The binder covers a patch of growth inhibitor PemK, from Sphingomonadaceae, where a helix runs beside several strands and loops. The patch mixes small and hydrophobic side chains with polar and charged ones. All structures and binding outcomes here come from computation, and none has been measured.

Target sequence: MPPPEPGDVINYIYLFAHEAAAGRDEGVKERPVLVIASDAMGVAVVPITTKGEARSSRSDRIPDPVARAMGLPRAGESHVVVNDVNDFDWRGHDVIDLKTGSFLYGRCPPTYFQKIVRAVQASAALITDRR

Starting binder: NEEEKERRKQKLRLLRLLLRNYLKKIKSGRATEEDRENIIEIVKFIKKLSGGKEFEEFEKAYEELKKSISKEKFEYAVAKLIEIAEKLEKE

In silico complex, binder last:
């Protein structure tokens, strides 16, 4: 199974940097994450959260049409956190299949994807090594 | 210190992954002007992370990247950036 492409939205047990700093070595739950970069082995993802979970100073509310294209269940309340990254080797144990049998939620439209990639590049993102 | 070294390595690894994705787009003919702009920003970060060390063999390719250049020169410039990021990651 090849790694996901940049722009893919996948189901992943994400570990936030603040959780890792508090001593956790596993994520709390599966959630949608946006693949911002990948190669033959490595995958870098950023988390998608709901409004109540968006405590980071660097999040971006996902416009409703974009969230629908991404396959997100809570389109009106979804945010991308751009200053928190998980870096892992494909496939690993934290990529979880959805009820459909696929790990894929959908795909981020290119214009919005480029906005997020630029935001991640410009941020002082904390990168958690999950390899 | 060691924490700063580790954060630098993680940033360089992320930038290298991003560059590999851009290179794939260039090779397939799908790279856009926005992609070129994003790559130029990565160059600025790599230069900053290098501590200001000169990239003489790279500076020509970087200036050509800022001009509309052939696909071959564009590919070469990005492939060279990946090599530089890999070397810096090991330091």
């Amino acid at each position: 199974m090849p790694p996901p492409e940049p722009g893919d939205v996948i189901n992943y047990i994400y570990l936030f940097a603040h959780e890792a700093a508090a001593g956790r070595d596993e994520g709390v739950k599966e959630r949608p994450v946006l693949v911002i970069a990948s190669d033959a082995m490595g995958v870098a993802v950023v988390p998608i959260t709901t409004k109540g979970e968006a405590r980071s100073s660097r999040s971006d509310r996902i416009p409703d049409p974009v969230a629908r294209a991404m396959g997100l269940p809570r389109a009106g309340e979804s945010h991308v956190v751009v200053n928190d990254v998980n870096d892992f080797d494909w496939r690993g144990h934290d990529v979880i299949d959805l009820k459909t049998g696929s790990f894929l939620y959908g795909r981020c439209p290119p214009t919005y994807f480029q906005k997020i990639v630029r935001a991640v590049q410009a941020s002082a993102a904390l990168i958690t090594d999950r390899r | 210190n060691e924490e700063e070294k580790e954060r630098r390595k993680q940033k360089l690894r992320l930038l290298r992954l991003l560059l590999r994705n851009y290179l794939k787009k260039i090779k397939s003919g799908r790279a856009t002007e926005e992609d070129r702009e994003n790559i130029i920003e990565i160059v600025k970060f790599i230069k900053k992370l290098s501590g200001g060390k000169e990239f003489e063999e790279f500076e020509k390719a970087y200036e050509e990247l800022k001009k509309s250049i052939s696909k071959e020169k564009f590919e070469y410039a990005v492939a060279k950036l990946i090599e530089i990021a890999e070397k810096l990651e090991k330091e």

The 91-residue binder meets this surface with its first two helices. Each mutant is compared with the parent, the best design so far. Edits are always in the binder, and target residues are marked as such.

Mutant 1 carries L14V, R20E and E37M. Is predicted binding tighter, looser or the same?

Result: Looser. In the first helix, V14 still rests on target I127, but E20 replaces a salt bridge to target D39 with acid facing acid, a plausible cause. M37, in the second helix, gives up only a glancing contact.

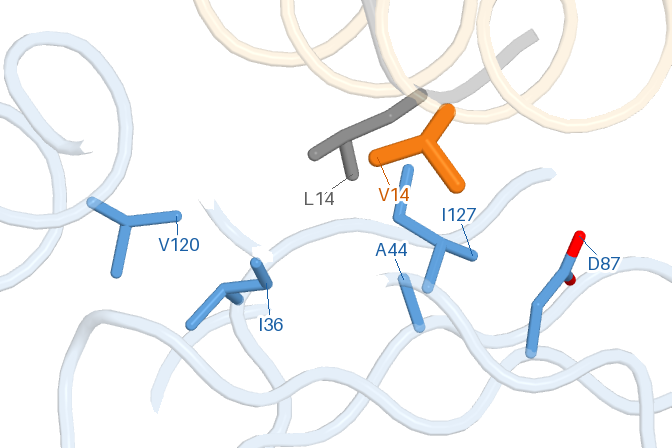
L14V near target I36, A44, V120 and I127, with the old side chain gray, the new one orange and target residues blue. The close-ups each come from a single predicted structure, whose polar contacts are dashed; only those that persist from model to model count as bonds in the text.

How should mutant 2, with R13Y, R16K and E34T, rank against the parent?

Result: Below it in predicted binding. Y13 hydrogen-bonds to target D87 but cannot replace arginine's salt bridges to target D87 and D89, which may explain the drop. K16 makes no lasting contact, while T34 settles against target Q114.

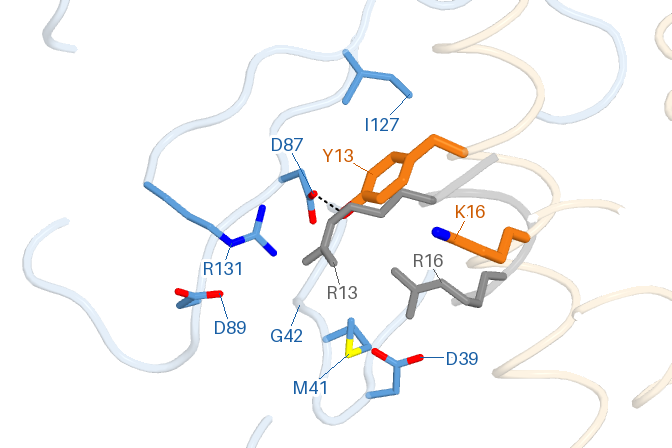
R13Y and R16K near target D39, D87, D89 and R131.

If L17M and E89M are the only differences, as in mutant 3, does binding stay the same?

Result: No, it is predicted to increase, and this becomes the parent. L17 touched target D39 and G42, whereas flexible M17 spreads over target A37, S38, G42, V43 and A44. M89, in the fourth helix, stays clear of the target, so position 17 is the likelier contributor.

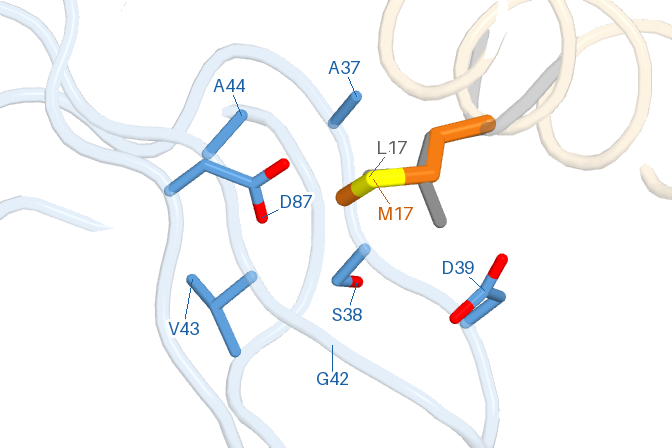
L17M near target A37, S38, G42, V43 and A44.

How do L18R and E41D rate in mutant 4?

Result: Very harmful, most likely, with no reliable binding mode predicted. L18 lay against target A37 and Q121, and a charge probably suits that partly nonpolar spot badly. E41 had only grazed target Q121.

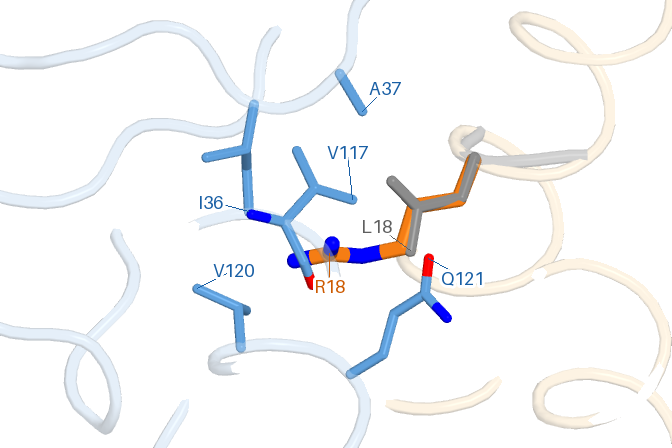
L18R, overlaid on the parent's pose, near target I36, A37, V117 and Q121.

Does mutant 5, with R13K, K24A and E37Q, cost any binding?

Result: Yes, a great deal is predicted to be lost. In this parent R13 bridges target D87 and D129, while lysine, with its smaller charged group, holds only the first. A24 and Q37 shed faint contacts, and binder L18 slips off target A37.

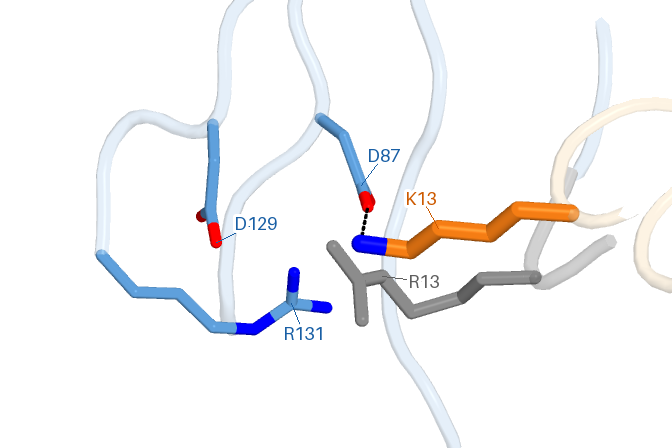
R13K near target D87, D129 and R131.

What is the verdict on mutant 6, with M17W, Y22N and E34L?

Result: Far looser by prediction, with no dependable pose. Tryptophan may be too bulky for methionine's niche. The edits also replace Y22, which hydrogen-bonded to target Q121, and E34, which leaned on target Q114, so the cause remains open.

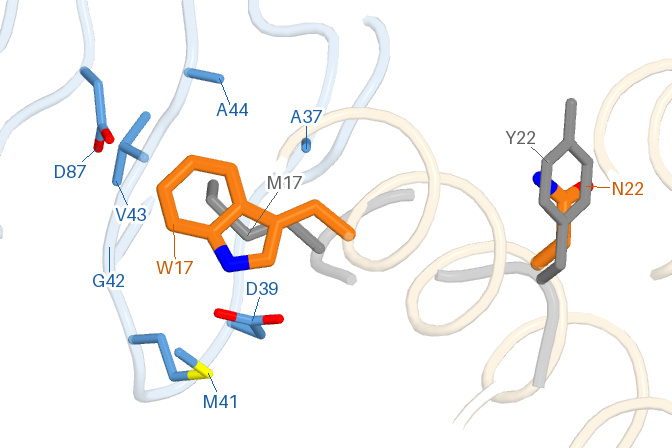
M17W and Y22N, with target A37, G42, V43 and A44.

Where does mutant 7, with Y22F, E34Y and I42T, rank?

Result: Below the parent in predicted binding. F22 lacks the hydroxyl that bonded to target Q121, and T42 trades packing on that glutamine for a hydrogen bond. Y34 stays against target Q114. A new salt bridge from binder E37 to target R118 apparently does not compensate.

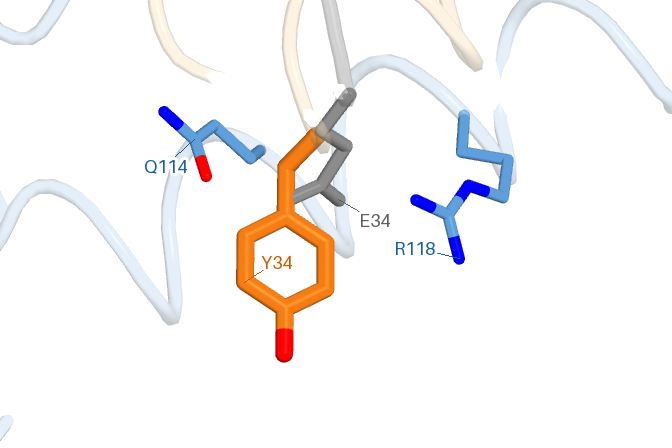
E34Y near target Q114 and R118.

With only L18F and E37N changed, does mutant 8 bind as the parent does?

Result: No, predicted binding increases, making this the new parent. F18 keeps leucine's contacts with target A37 and Q121 and adds target I36 and V117. N37 has no stable partner, so the ring's wider hydrophobic coverage is the likelier explanation.

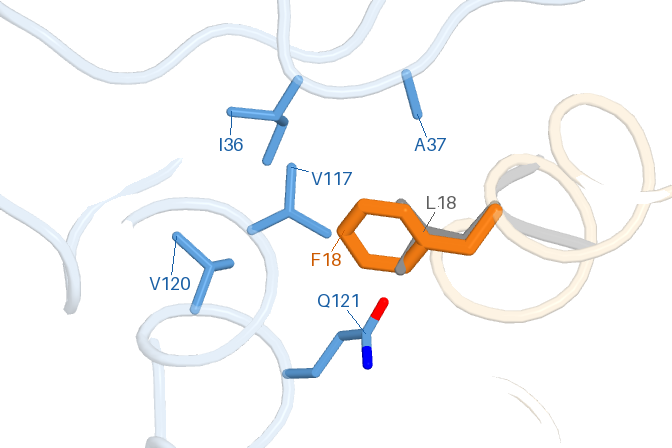
L18F near target I36, A37, V117 and Q121.

How do E6K and F18M rate in mutant 9?

Result: Neutral, most likely, in predicted binding, so the parent stays. M18 retains only target Q121, while K6 removes an acid from beside target D129. The effects may cancel, or methionine may simply be adequate here.

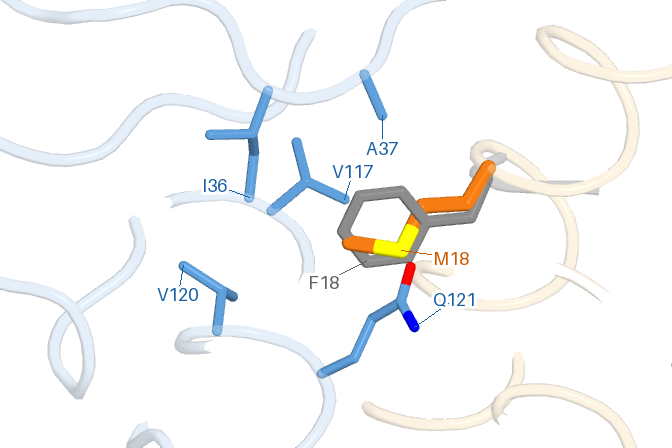
F18M near target I36, A37, V117 and Q121.

Do M17L and E34Y cost mutant 10 anything?

Result: Yes, the predicted loss is large. L17 touches target D39 but leaves target G42 and A44, consistent with methionine fitting better. Y34 contacts target Q114 but forfeits the salt bridge that E34 now makes with target R118. Both edits could contribute.

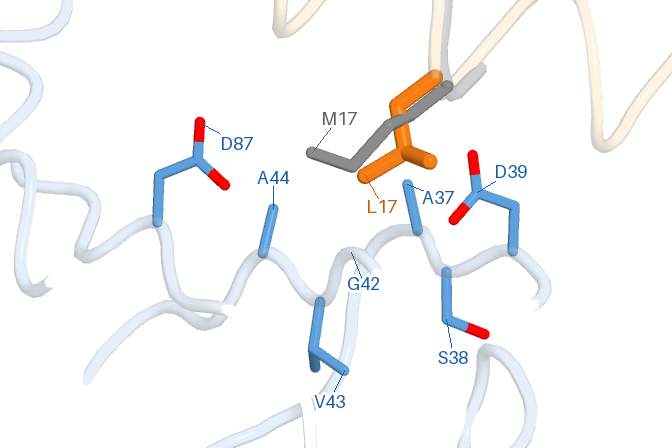
M17L near target A37, D39, G42, V43 and A44.

Mutant 11 carries Q10N and Y22K. Tighter, looser or the same?

Result: Much looser, by prediction. N10 still lies on target I127, but K22 abandons the hydrogen bond to target Q121 and only brushes target Q114. Binder R13 also loses its link to target D89. These changes do not fully explain so large a fall.

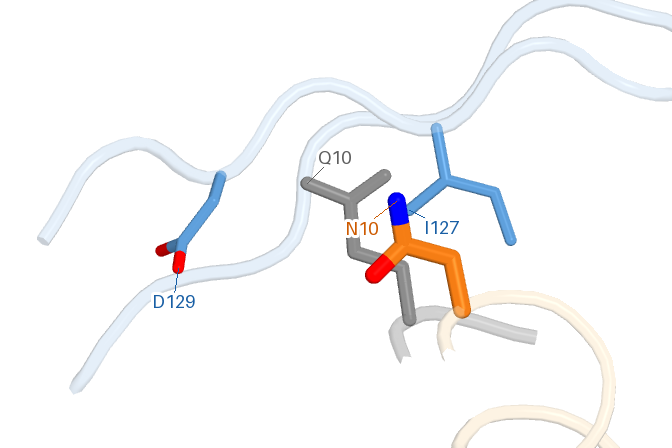
Q10N near target I127 and D129.

How should mutant 12, with L14V, E34M and I42R, be ranked?

Result: Far below the parent, with no trustworthy complex predicted. Methionine cannot keep E34's salt bridge to target R118, and R42 puts a long, charged side chain where isoleucine met target Q121. Valine also shortens the side chain facing target I127. Their shares cannot be separated.

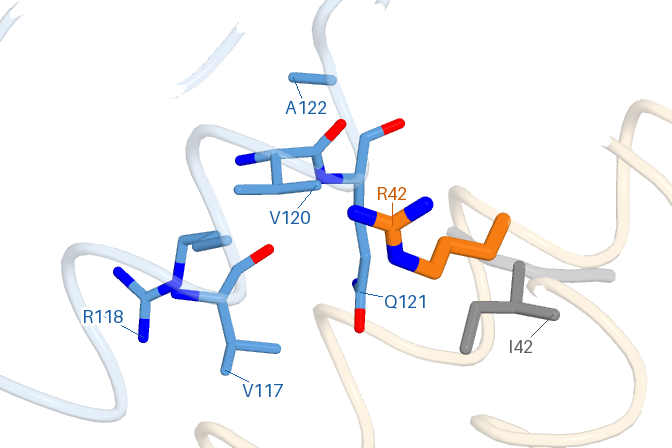
I42R, overlaid on the parent's pose, near target V117, R118 and Q121.

If mutant 13 differs only by F18N and K24H, is binding unchanged?

Result: No, predicted binding falls sharply and the pose becomes uncertain. K24 had no lasting contact, so suspicion falls on N18, probably too small and polar to cover target I36, A37 and V117.

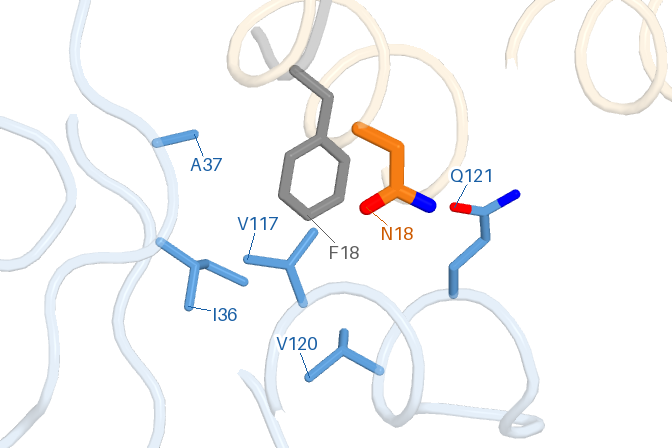
F18N near target I36, A37, V117 and Q121.

How do K11A, Y22H and E34Y rate in mutant 14?

Result: Very harmful, most likely, to predicted binding. A11 loses a hydrogen bond to the target S123 backbone, H22 loses one to target Q121, and Y34 packs against target Q114 without the salt bridge to target R118. New hydrogen bonds from binder Q10 and N38 seem insufficient.

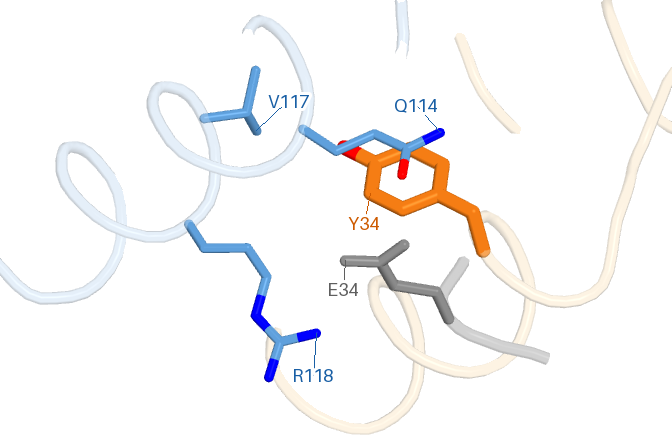
E34Y near target Q114, V117 and R118.

Is there a cost to N21E and Y22F in mutant 15?

Result: Yes, a heavy predicted one, with no convincing pose. N21 nestled against target P6 and A37 and hydrogen-bonded to the target S38 backbone. Glutamate is longer and its side chain cannot donate such a bond. F22 also lacks the hydroxyl for target Q121.

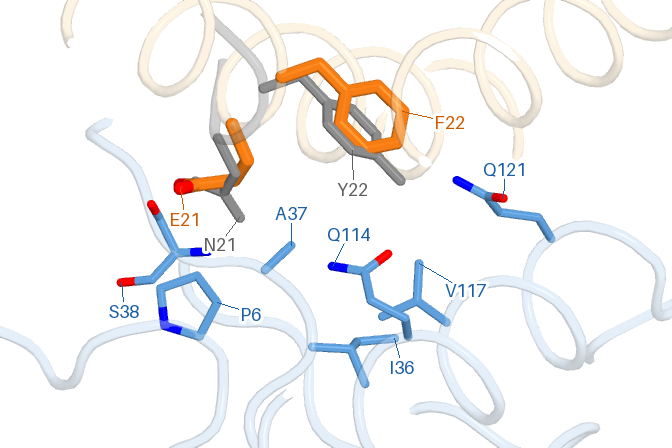
N21E and Y22F near target P6, A37, S38 and Q121.

What is the verdict on mutant 16, with Q10I, L14K and R16Y?

Result: Far looser by prediction, with the placement unresolved. Q10 and L14 both rested on target I127, while R16 had no steady partner. Lysine's charge beside that hydrophobic residue is a plausible culprit, though it is not tested alone.

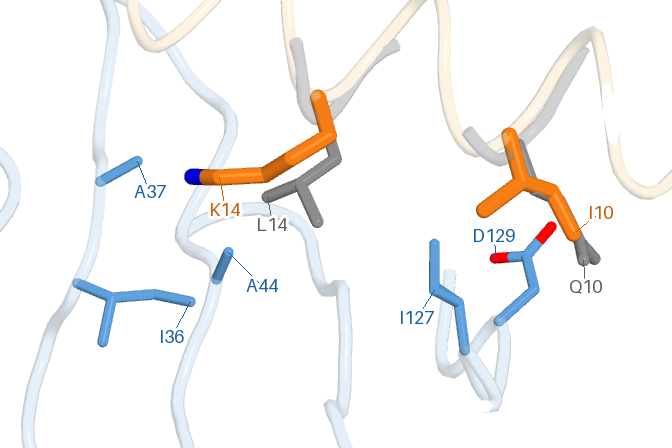
L14K and Q10I, overlaid on the parent's pose, near target I36, A44 and I127.

Where does mutant 17, with L15F, N38L and E41Q, rank?

Result: Above the parent in predicted binding, and it takes over. F15 reaches target Q121, which leucine did not. L38 exchanges a hydrogen bond to target R118 for packing against it, and its backbone bonds to target Q121. Q41, unlike the glutamate before it, hydrogen-bonds to target Q121 and the target R118 backbone. All three add contacts, so none earns sole credit.

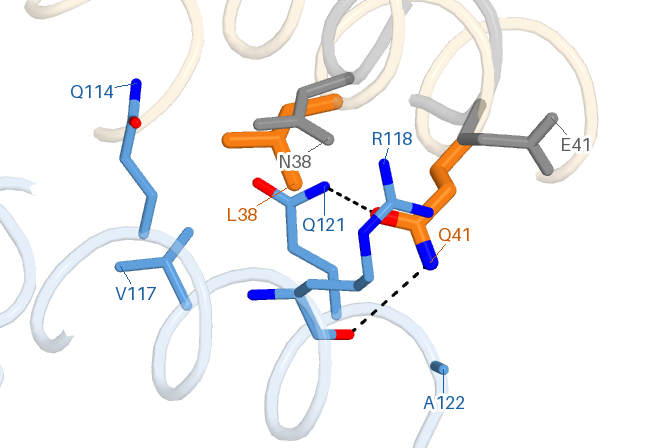
N38L and E41Q near target R118 and Q121.

With only Q10E and F15L changed, does mutant 18 bind equally well?

Result: No, predicted binding decreases. E10 keeps its place on target I127 but brings negative charge near target D129, and L15 no longer reaches target Q121. Either could be responsible.

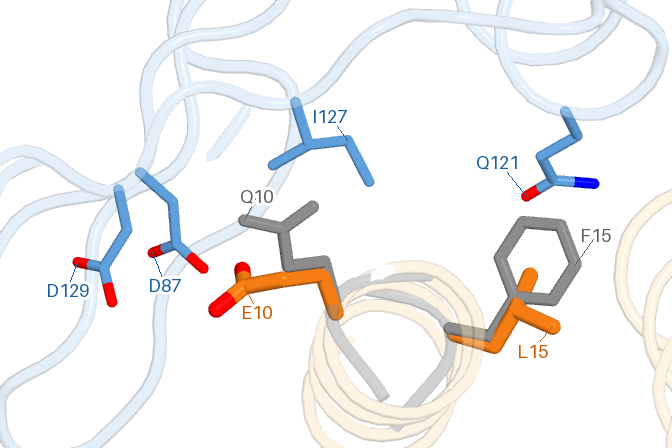
Q10E and F15L near target Q121, I127 and D129.

How do R20E and L38R rate in mutant 19?

Result: Harmful, most likely, to predicted binding. E20 loses the salt bridge to target D39, and R38 replaces leucine's packing on target R118 with a like charge. Binder E34 and D35 also let go of target Q114.

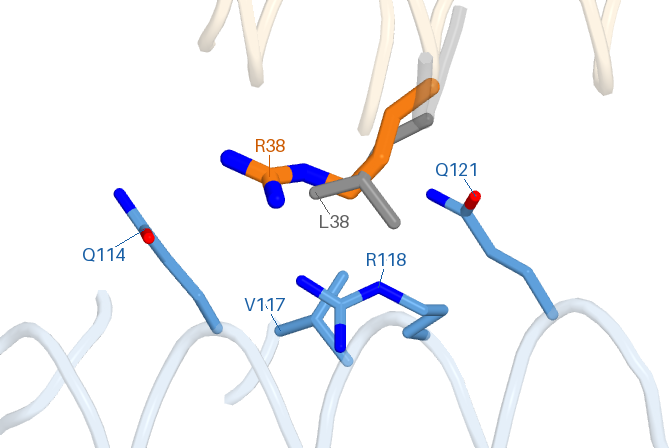
L38R near target Q114, R118 and Q121.

The best design is mutant 17, which carries L15F, L17M, L18F, E37N, N38L, E41Q and E89M. It has a confidently modelled interface and is predicted to bind far better than the starting binder.

Final binder: NEEEKERRKQKLRLFRMFLRNYLKKIKSGRATEEDRNLIIQIVKFIKKLSGGKEFEEFEKAYEELKKSISKEKFEYAVAKLIEIAEKLMKE

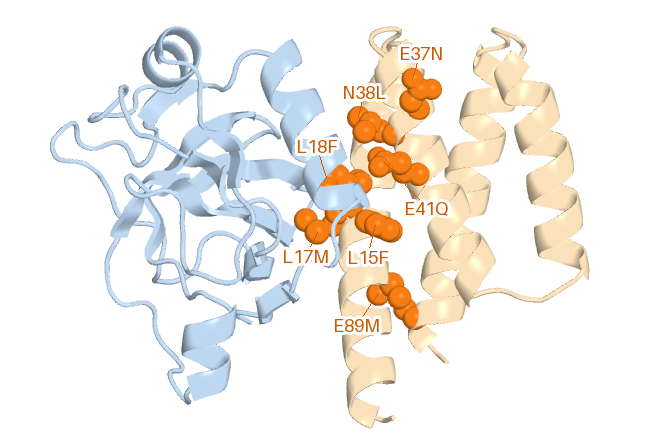
The final complex, with the target pale blue, the binder pale orange and side chains that differ from the start as orange spheres.

Because edits come in groups, the preferences at single positions are inferences. The predictions favor a hydrophobic center on the binder's first helix: methionine at 17 over target A37, S38 and G42 to A44, phenylalanine or perhaps methionine at 18 by target I36 and V117, and leucine at 14 on target I127. They also favor surrounding target Q121 with binder F15, Y22, L38, Q41 and I42, combining packing with hydrogen bonds.

Around that center, they favor binder R13 and R20 facing target D87, D129 and D39, binder E34 facing target R118, and the small amide of binder N21 against the target backbone. The predictions argue against charged or small polar side chains in the center, tryptophan at 17, replacing Y22, acids at 10 or 20, and arginine at 38 or 42.